# Mutating a minibinder against a fungal glycopeptide

The target is a glycopeptide from the fungal group Agaricomycotina, and the chain used here may be one domain of it.

Target sequence: MKGFFASLATVAAAALTVAAETHTISFNNKCGHGTPTLVQGGNILSKGGDYTANCPFASAIAYLQTGSCGLNGEGCSMVELSLINSQTSTADVTLIPPHTFSVTTGFQFYGVCPGVGADCTSANCCPDNAFCTPTDYTAQRYCNEDNVNLSITFCD

Starting minibinder, 81 residues: MLDEEAKELLDALKNDDEDKFAEILEKAKKYGEFEAIQLFQRAVKYFDDPEELKKAEKIIERIKDKFPRTVNHMKVYLESM

The site is built from target strands bearing Q40, A58, S59, I61, E80 and S82, bordered by loops bearing G41, P56, I84 and Q87, with Y137 on a helix. The binder meets it with helices 3 and 5 and the loop leading into helix 3.

All structures and binding effects described here are computed, and none is measured. Each candidate is compared with the reference, the best design up to that point.

## N72M

N72M is inferior to the starting design by the score. Binder N72, on helix 5, hydrogen-bonds to target Q87. Methionine still lies against Q87 but has no amide to offer, which probably explains the loss. The asparagine stays.

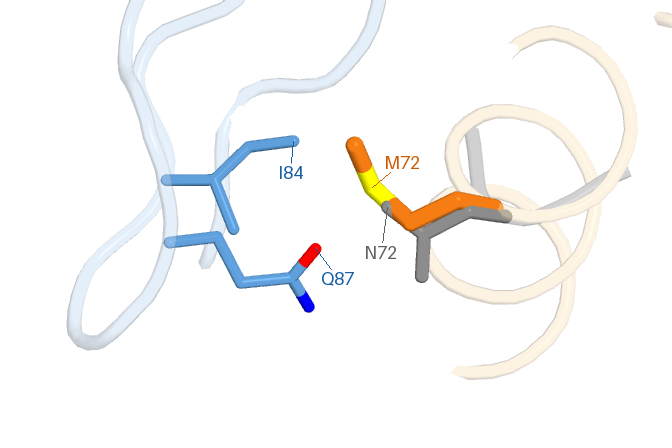
Binder N72M near target I84 and Q87, with the old side chain gray, the new one orange and target residues blue. In every panel, a dashed line is a polar contact in that particular model; the text follows the consensus of the predictions, so the two can differ.

## L9I

With L9I, the candidate is superior by the score and becomes the reference. Neither side chain at this helix 1 position keeps in contact with the target. The interface offers no explanation, though a change in the binder's own packing might.

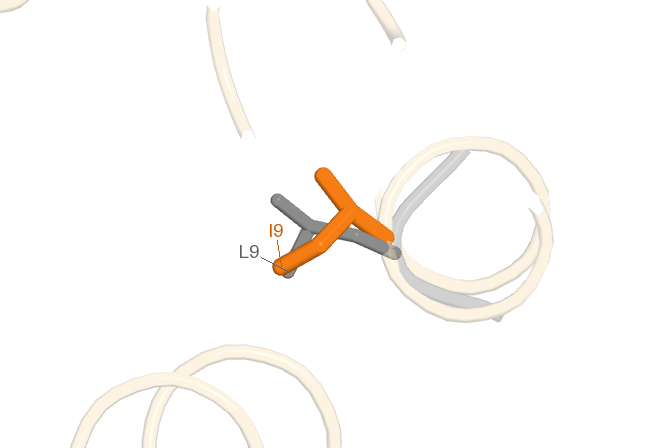
Binder L9I, with no target residue close enough to draw.

## N72Q

N72Q is far inferior by the score and is dropped. Glutamine preserves the hydrogen bond to target Q87 and also rests against that residue. An amide alone is therefore not enough, and the extra methylene may be hard to accommodate.

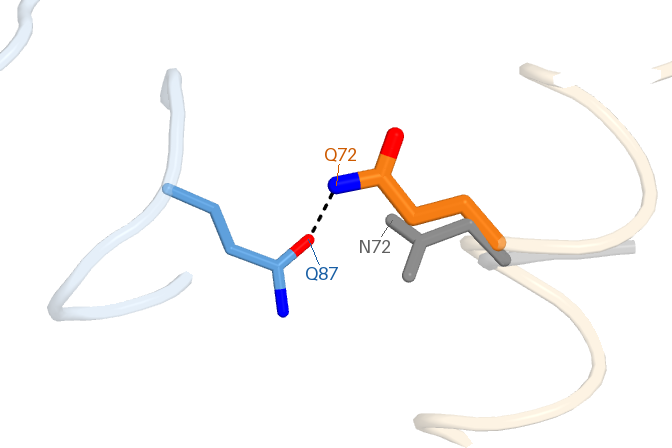
Binder N72Q beside target Q87.

## I37V and V76I

Together, I37V and V76I are superior by the score, and both enter the reference. Binder residue 37, on helix 3, shrinks but stays against target S59. Residue 76, on helix 5, grows while keeping target P56, A58 and I84 as neighbours.

The added carbon plausibly fills that nonpolar patch better, but the two mutations cannot be separated. The gain comes even though binder F34 loosens from target S59, E80 and L81, and binder E35 sits near the like charge of E80.

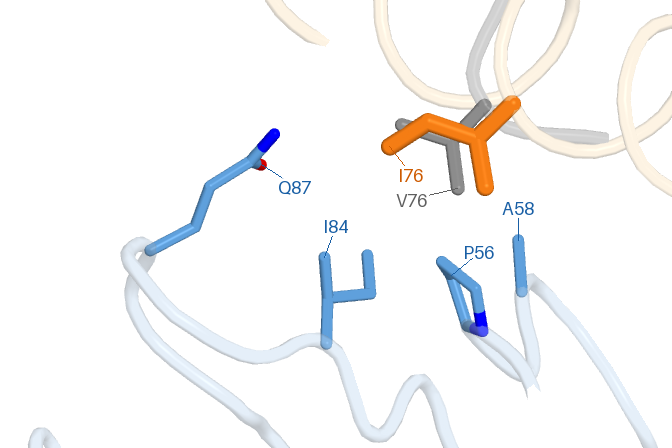
Binder V76I among target P56, A58, I84 and Q87.

## Y31K, V37A and H73M

The combination of Y31K, V37A and H73M is far inferior by the score and is discarded. In the reference, binder Y31 on helix 2 grazes target I96, P97 and P98, V37 meets target S59, and H73 on helix 5 leans on target I84. The candidate cannot be placed reliably, so its new contacts are unknown.

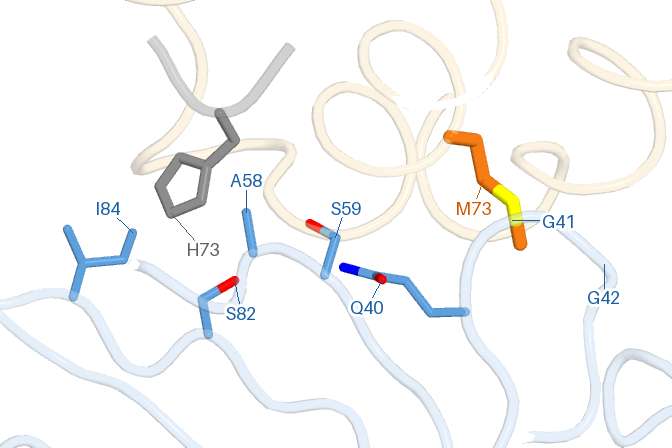
Binder H73M, laid onto the reference pose, near target A58, S59, S82 and I84.

## I76Y

By the score, I76Y is far inferior, and isoleucine remains. Binder I76 fits against target P56, A58 and I84, whereas the tyrosine version has no dependable docking arrangement. A patch that accepts valine or isoleucine probably lacks room for a phenolic ring.

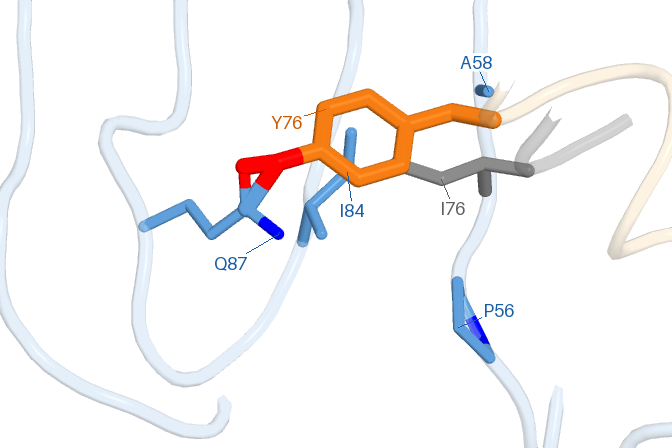
Binder I76Y with target P56, A58, I84 and Q87.

## Y31K, E33P and K58E

Combining Y31K, E33P and K58E gives a candidate inferior by the score, so the reference stands. In the binder loop, proline trades E33's hydrogen bond to target Y137 for packing against F131 and Y137. Binder K31 only brushes target I96 and P134, and position 58, on helix 4, stays off the interface.

Binder F34 gains contact with target E80, and binder E35 is no longer close to that charge. However, binder Q38 leaves target I61, and binder Q41 loses its bond to the target G41 backbone. No one mutation can be blamed.

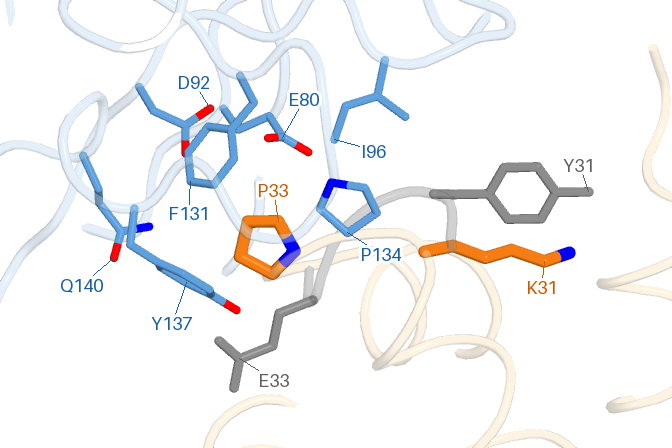
Binder E33P and Y31K near target I96, F131, P134 and Y137.

## E33P, V37A and H73M

A candidate carrying E33P, V37A and H73M is far inferior by the score and is set aside. Binder P33 again meets target F131 and Y137, and M73 keeps the histidine's contact with target I84. Binder A37 hardly reaches target S59.

Around target G41, binder Q41 lets go while binder R42 and K45 make contact. Too little bulk at 37 is a possible cause, as is the loss of histidine's polar ring.

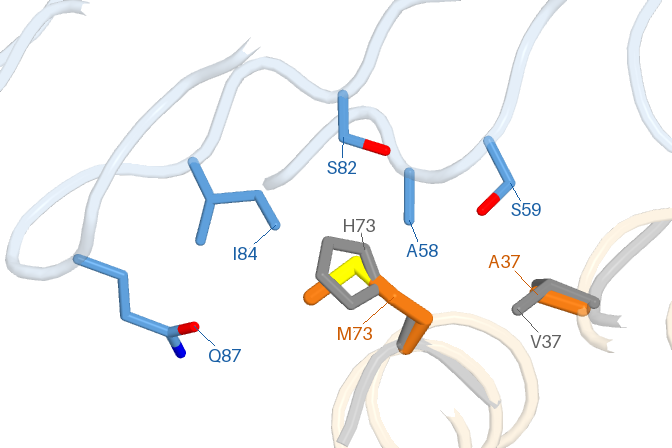
Binder H73M and V37A with target A58, S59, S82, I84 and Q87.

## Y31H, Y77L and S80M

Y31H, Y77L and S80M together are far inferior by the score, and none is kept. On the reference's helix 5, Y77 rests against target Q40 and S80 skims target C55 and P56, while binder Y31 lightly meets the target's I96 loop. Losing an aromatic face or crowding position 80 could matter, but the candidate's placement is too uncertain to tell.

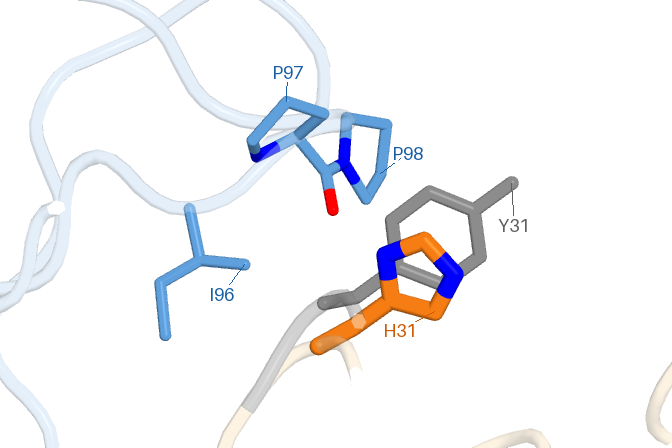
Binder Y31H beside target I96, P97 and P98.

## E33M, Q41L and R42N

The score puts E33M with Q41L and R42N far below the reference, which is retained. Binder Q41, on helix 3, normally hydrogen-bonds to the target backbone at G41, A58 and S59, something leucine's side chain cannot do. The mutations also replace binder R42, which lies along target G42 and N72, and binder E33, the partner of target Y137. No credible complex emerges, so the Q41 bonds are only a suspect.

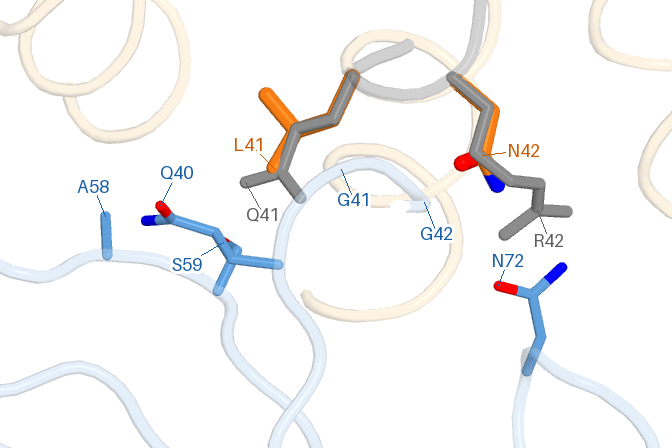
Binder Q41L and R42N near target G41, G42, A58, S59 and N72.

## D3W, E35Q and Q41E

This set, D3W, E35Q and Q41E, is far inferior by the score and goes no further. Binder D3, near the N terminus, only grazes target N72. E35Q removes a negative charge near target E80, which ought to help in principle.

Glutamate at binder 41 keeps glutamine's shape but, when charged, cannot donate hydrogen bonds to backbone carbonyls. Like leucine, it may fail to satisfy the target backbone, although the binding mode is unresolved and three residues differ.

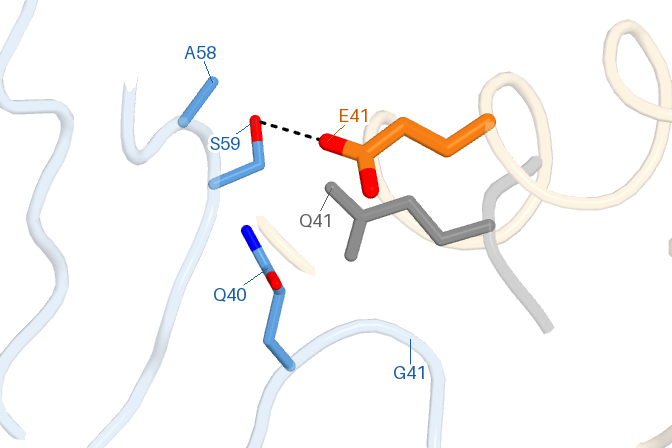
Binder Q41E with target Q40, G41, A58 and S59.

## E33V, F34Y and E35S

Changing three neighbours with E33V, F34Y and E35S is far inferior by the score, and the reference is unchanged. Binder F34 makes only glancing contacts, whereas Y34 settles against target E80 and L81 and hydrogen-bonds to the S82 backbone and to T90.

However, binder V33 gives up target Y137, S35 has no lasting partner, and binder K45 loses its bond to target N43. These losses may outweigh the tyrosine's gains. New hydrogen bonds do not guarantee stronger predicted binding.

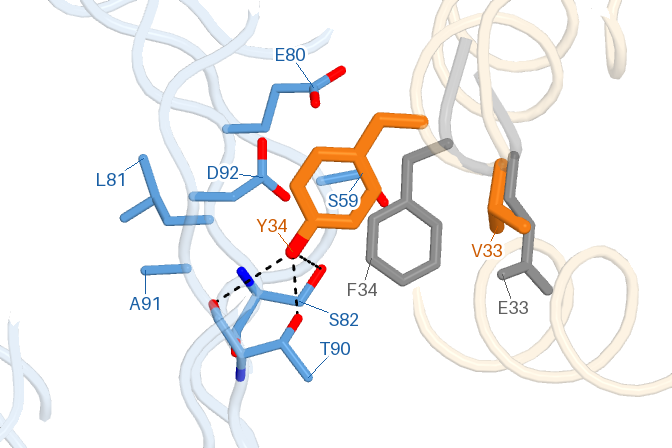
Binder F34Y and E33V near target E80, L81, S82 and T90.

## L2I and Y31K

Paired, L2I and Y31K are far inferior by the score and are not adopted. Binder L2 has no persistent target contact, and Y31 only skirts target I96, P97 and P98. Such light contacts do not explain why the candidate's position on the target becomes uncertain.

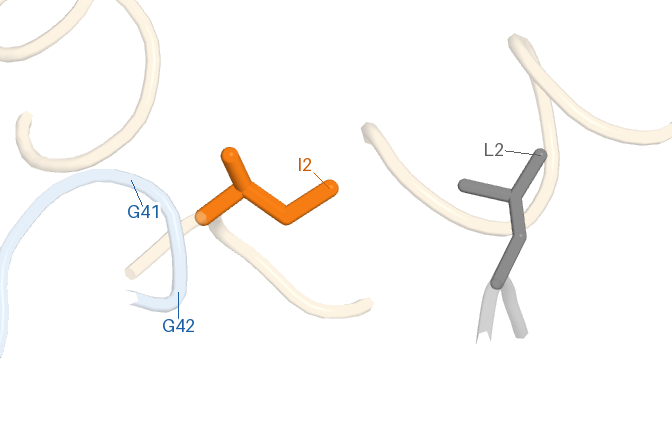
Binder L2I, laid onto the reference pose, near target G41 and G42.

## N72M with I9, V37 and I76

On the current reference, N72M is far inferior by the score, so asparagine stays. The hydrogen bond to target Q87 gives way to a faint touch. Binder F34 regains target S59, E80 and L81, but binder Q38 loses a bond to E80 and binder Q41 eases off target G41. Taken with the glutamine result, this suggests that position 72 needs a side chain both short and polar.

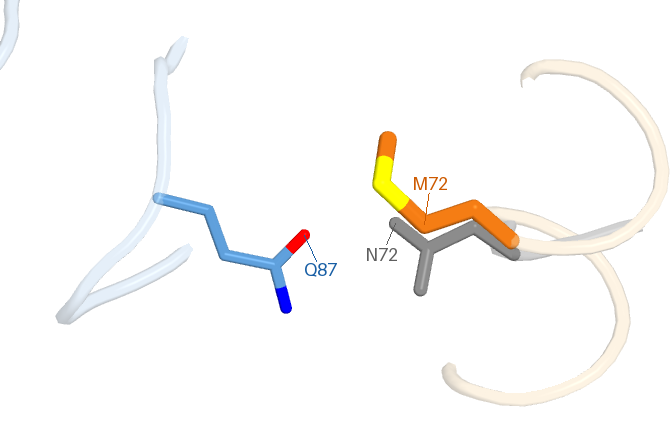
Binder N72M beside target Q87.

## K27E, E33P and S80T

The candidate with K27E, E33P and S80T is superior by the score and takes over as the reference. Binder position 27, on helix 2, is off the interface with either charge. Binder P33 exchanges the hydrogen bond to target Y137 for contact with the rings of F131 and Y137, good partners for proline. Threonine's extra methyl at binder 80 accompanies firmer contact with target C55.

Binder F34 settles against target E80 and binder E35 is no longer near it, while binder R69 loses its bond to target Q140. Since E33P also appears in two inferior candidates, the credit belongs to the combination.

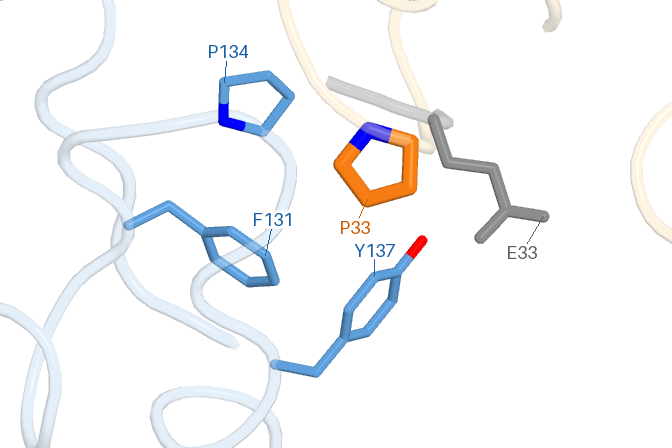
Binder E33P with target F131, P134 and Y137.

## Y31K and H73M

Y31K plus H73M is inferior by the score, and neither is carried forward. In this reference, binder H73 hydrogen-bonds to target S59 and S82 and leans on I84. Methionine touches target A58 and I84 but forfeits both bonds, a plausible cost. Binder K31 makes only slight contacts, as the tyrosine does, and binder Q38 leaves target I61.

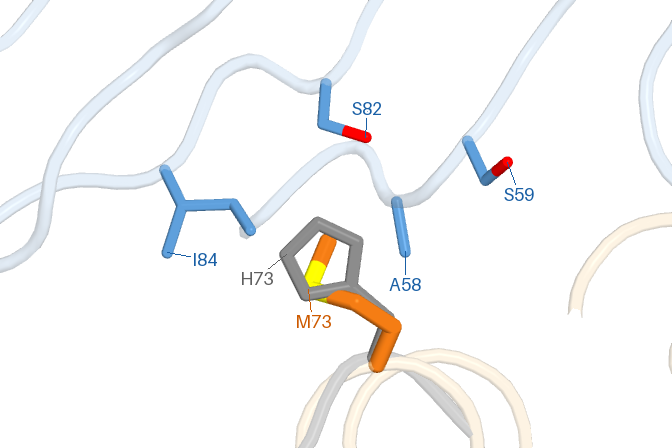
Binder H73M among target A58, S59, S82 and I84.

## Y31K, K58E and I60L

By the score, Y31K with K58E and I60L is inferior, leaving the reference in place. Binder positions 58 and 60, on helix 4, do not engage the target before or after. Residue 31 shifts its light touch from target I96 and P97 to I96 and P134, and binder R42 loses target G42. These small changes do not clearly explain the result.

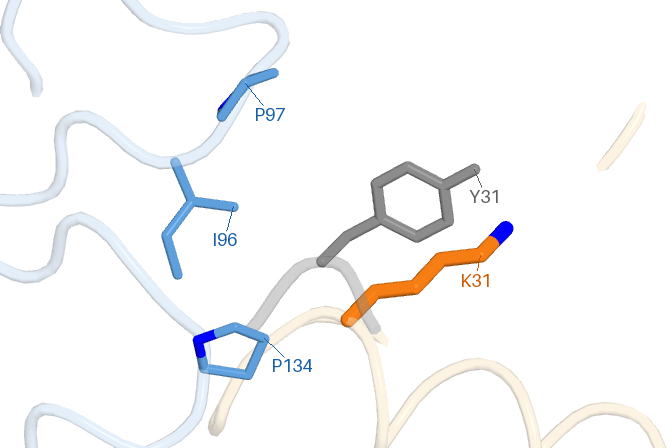
Binder Y31K near target I96, P97 and P134.

## The best design and what the target favors

The best design carries L9I, K27E, E33P, I37V, V76I and S80T. It is far superior to the start by the score, and its interface is predicted with confidence.

Its sequence: MLDEEAKEILDALKNDDEDKFAEILEEAKKYGPFEAVQLFQRAVKYFDDPEELKKAEKIIERIKDKFPRTVNHMKIYLETM

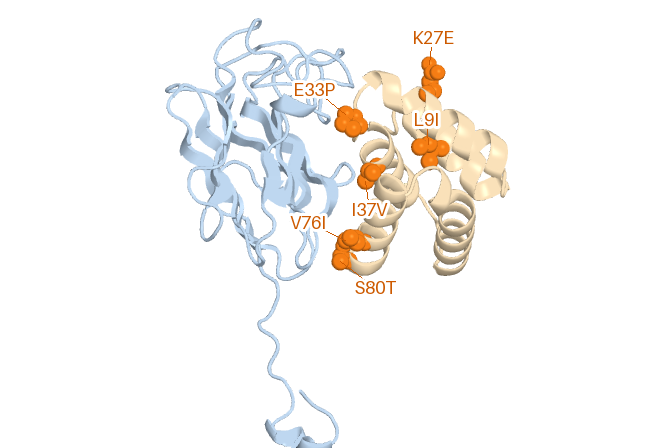
The final complex, with the target pale blue, the binder pale orange and the mutated side chains as orange spheres.

On binder helix 3, the predictions favor glutamine at 41 to hydrogen-bond with the target backbone at A58 and S59, and valine at 37 against S59. Binder Q38 reaches target I61 and E80, R42 lies along target G41, G42 and N72, and K45 bonds to target G42 and N43. In the preceding loop, P33 meets target F131 and Y137, and F34 meets E80.

On helix 5, they favor a short amide at 72 for target Q87, histidine at 73 for target S59 and S82, and a branched aliphatic residue at 76 for target P56, A58 and I84. Binder Y77 and T80 extend the contact to target Q40 and C55.

The clearest things to avoid, each tested alone, are methionine or glutamine at binder 72 and tyrosine at 76. Every candidate that replaces binder Y31, Q41 or H73, or trims 37 to alanine, is also predicted to be inferior, though always alongside other mutations. Overall, the predictions favor keeping the central hydrogen bonds and adjusting the packing around them in small steps.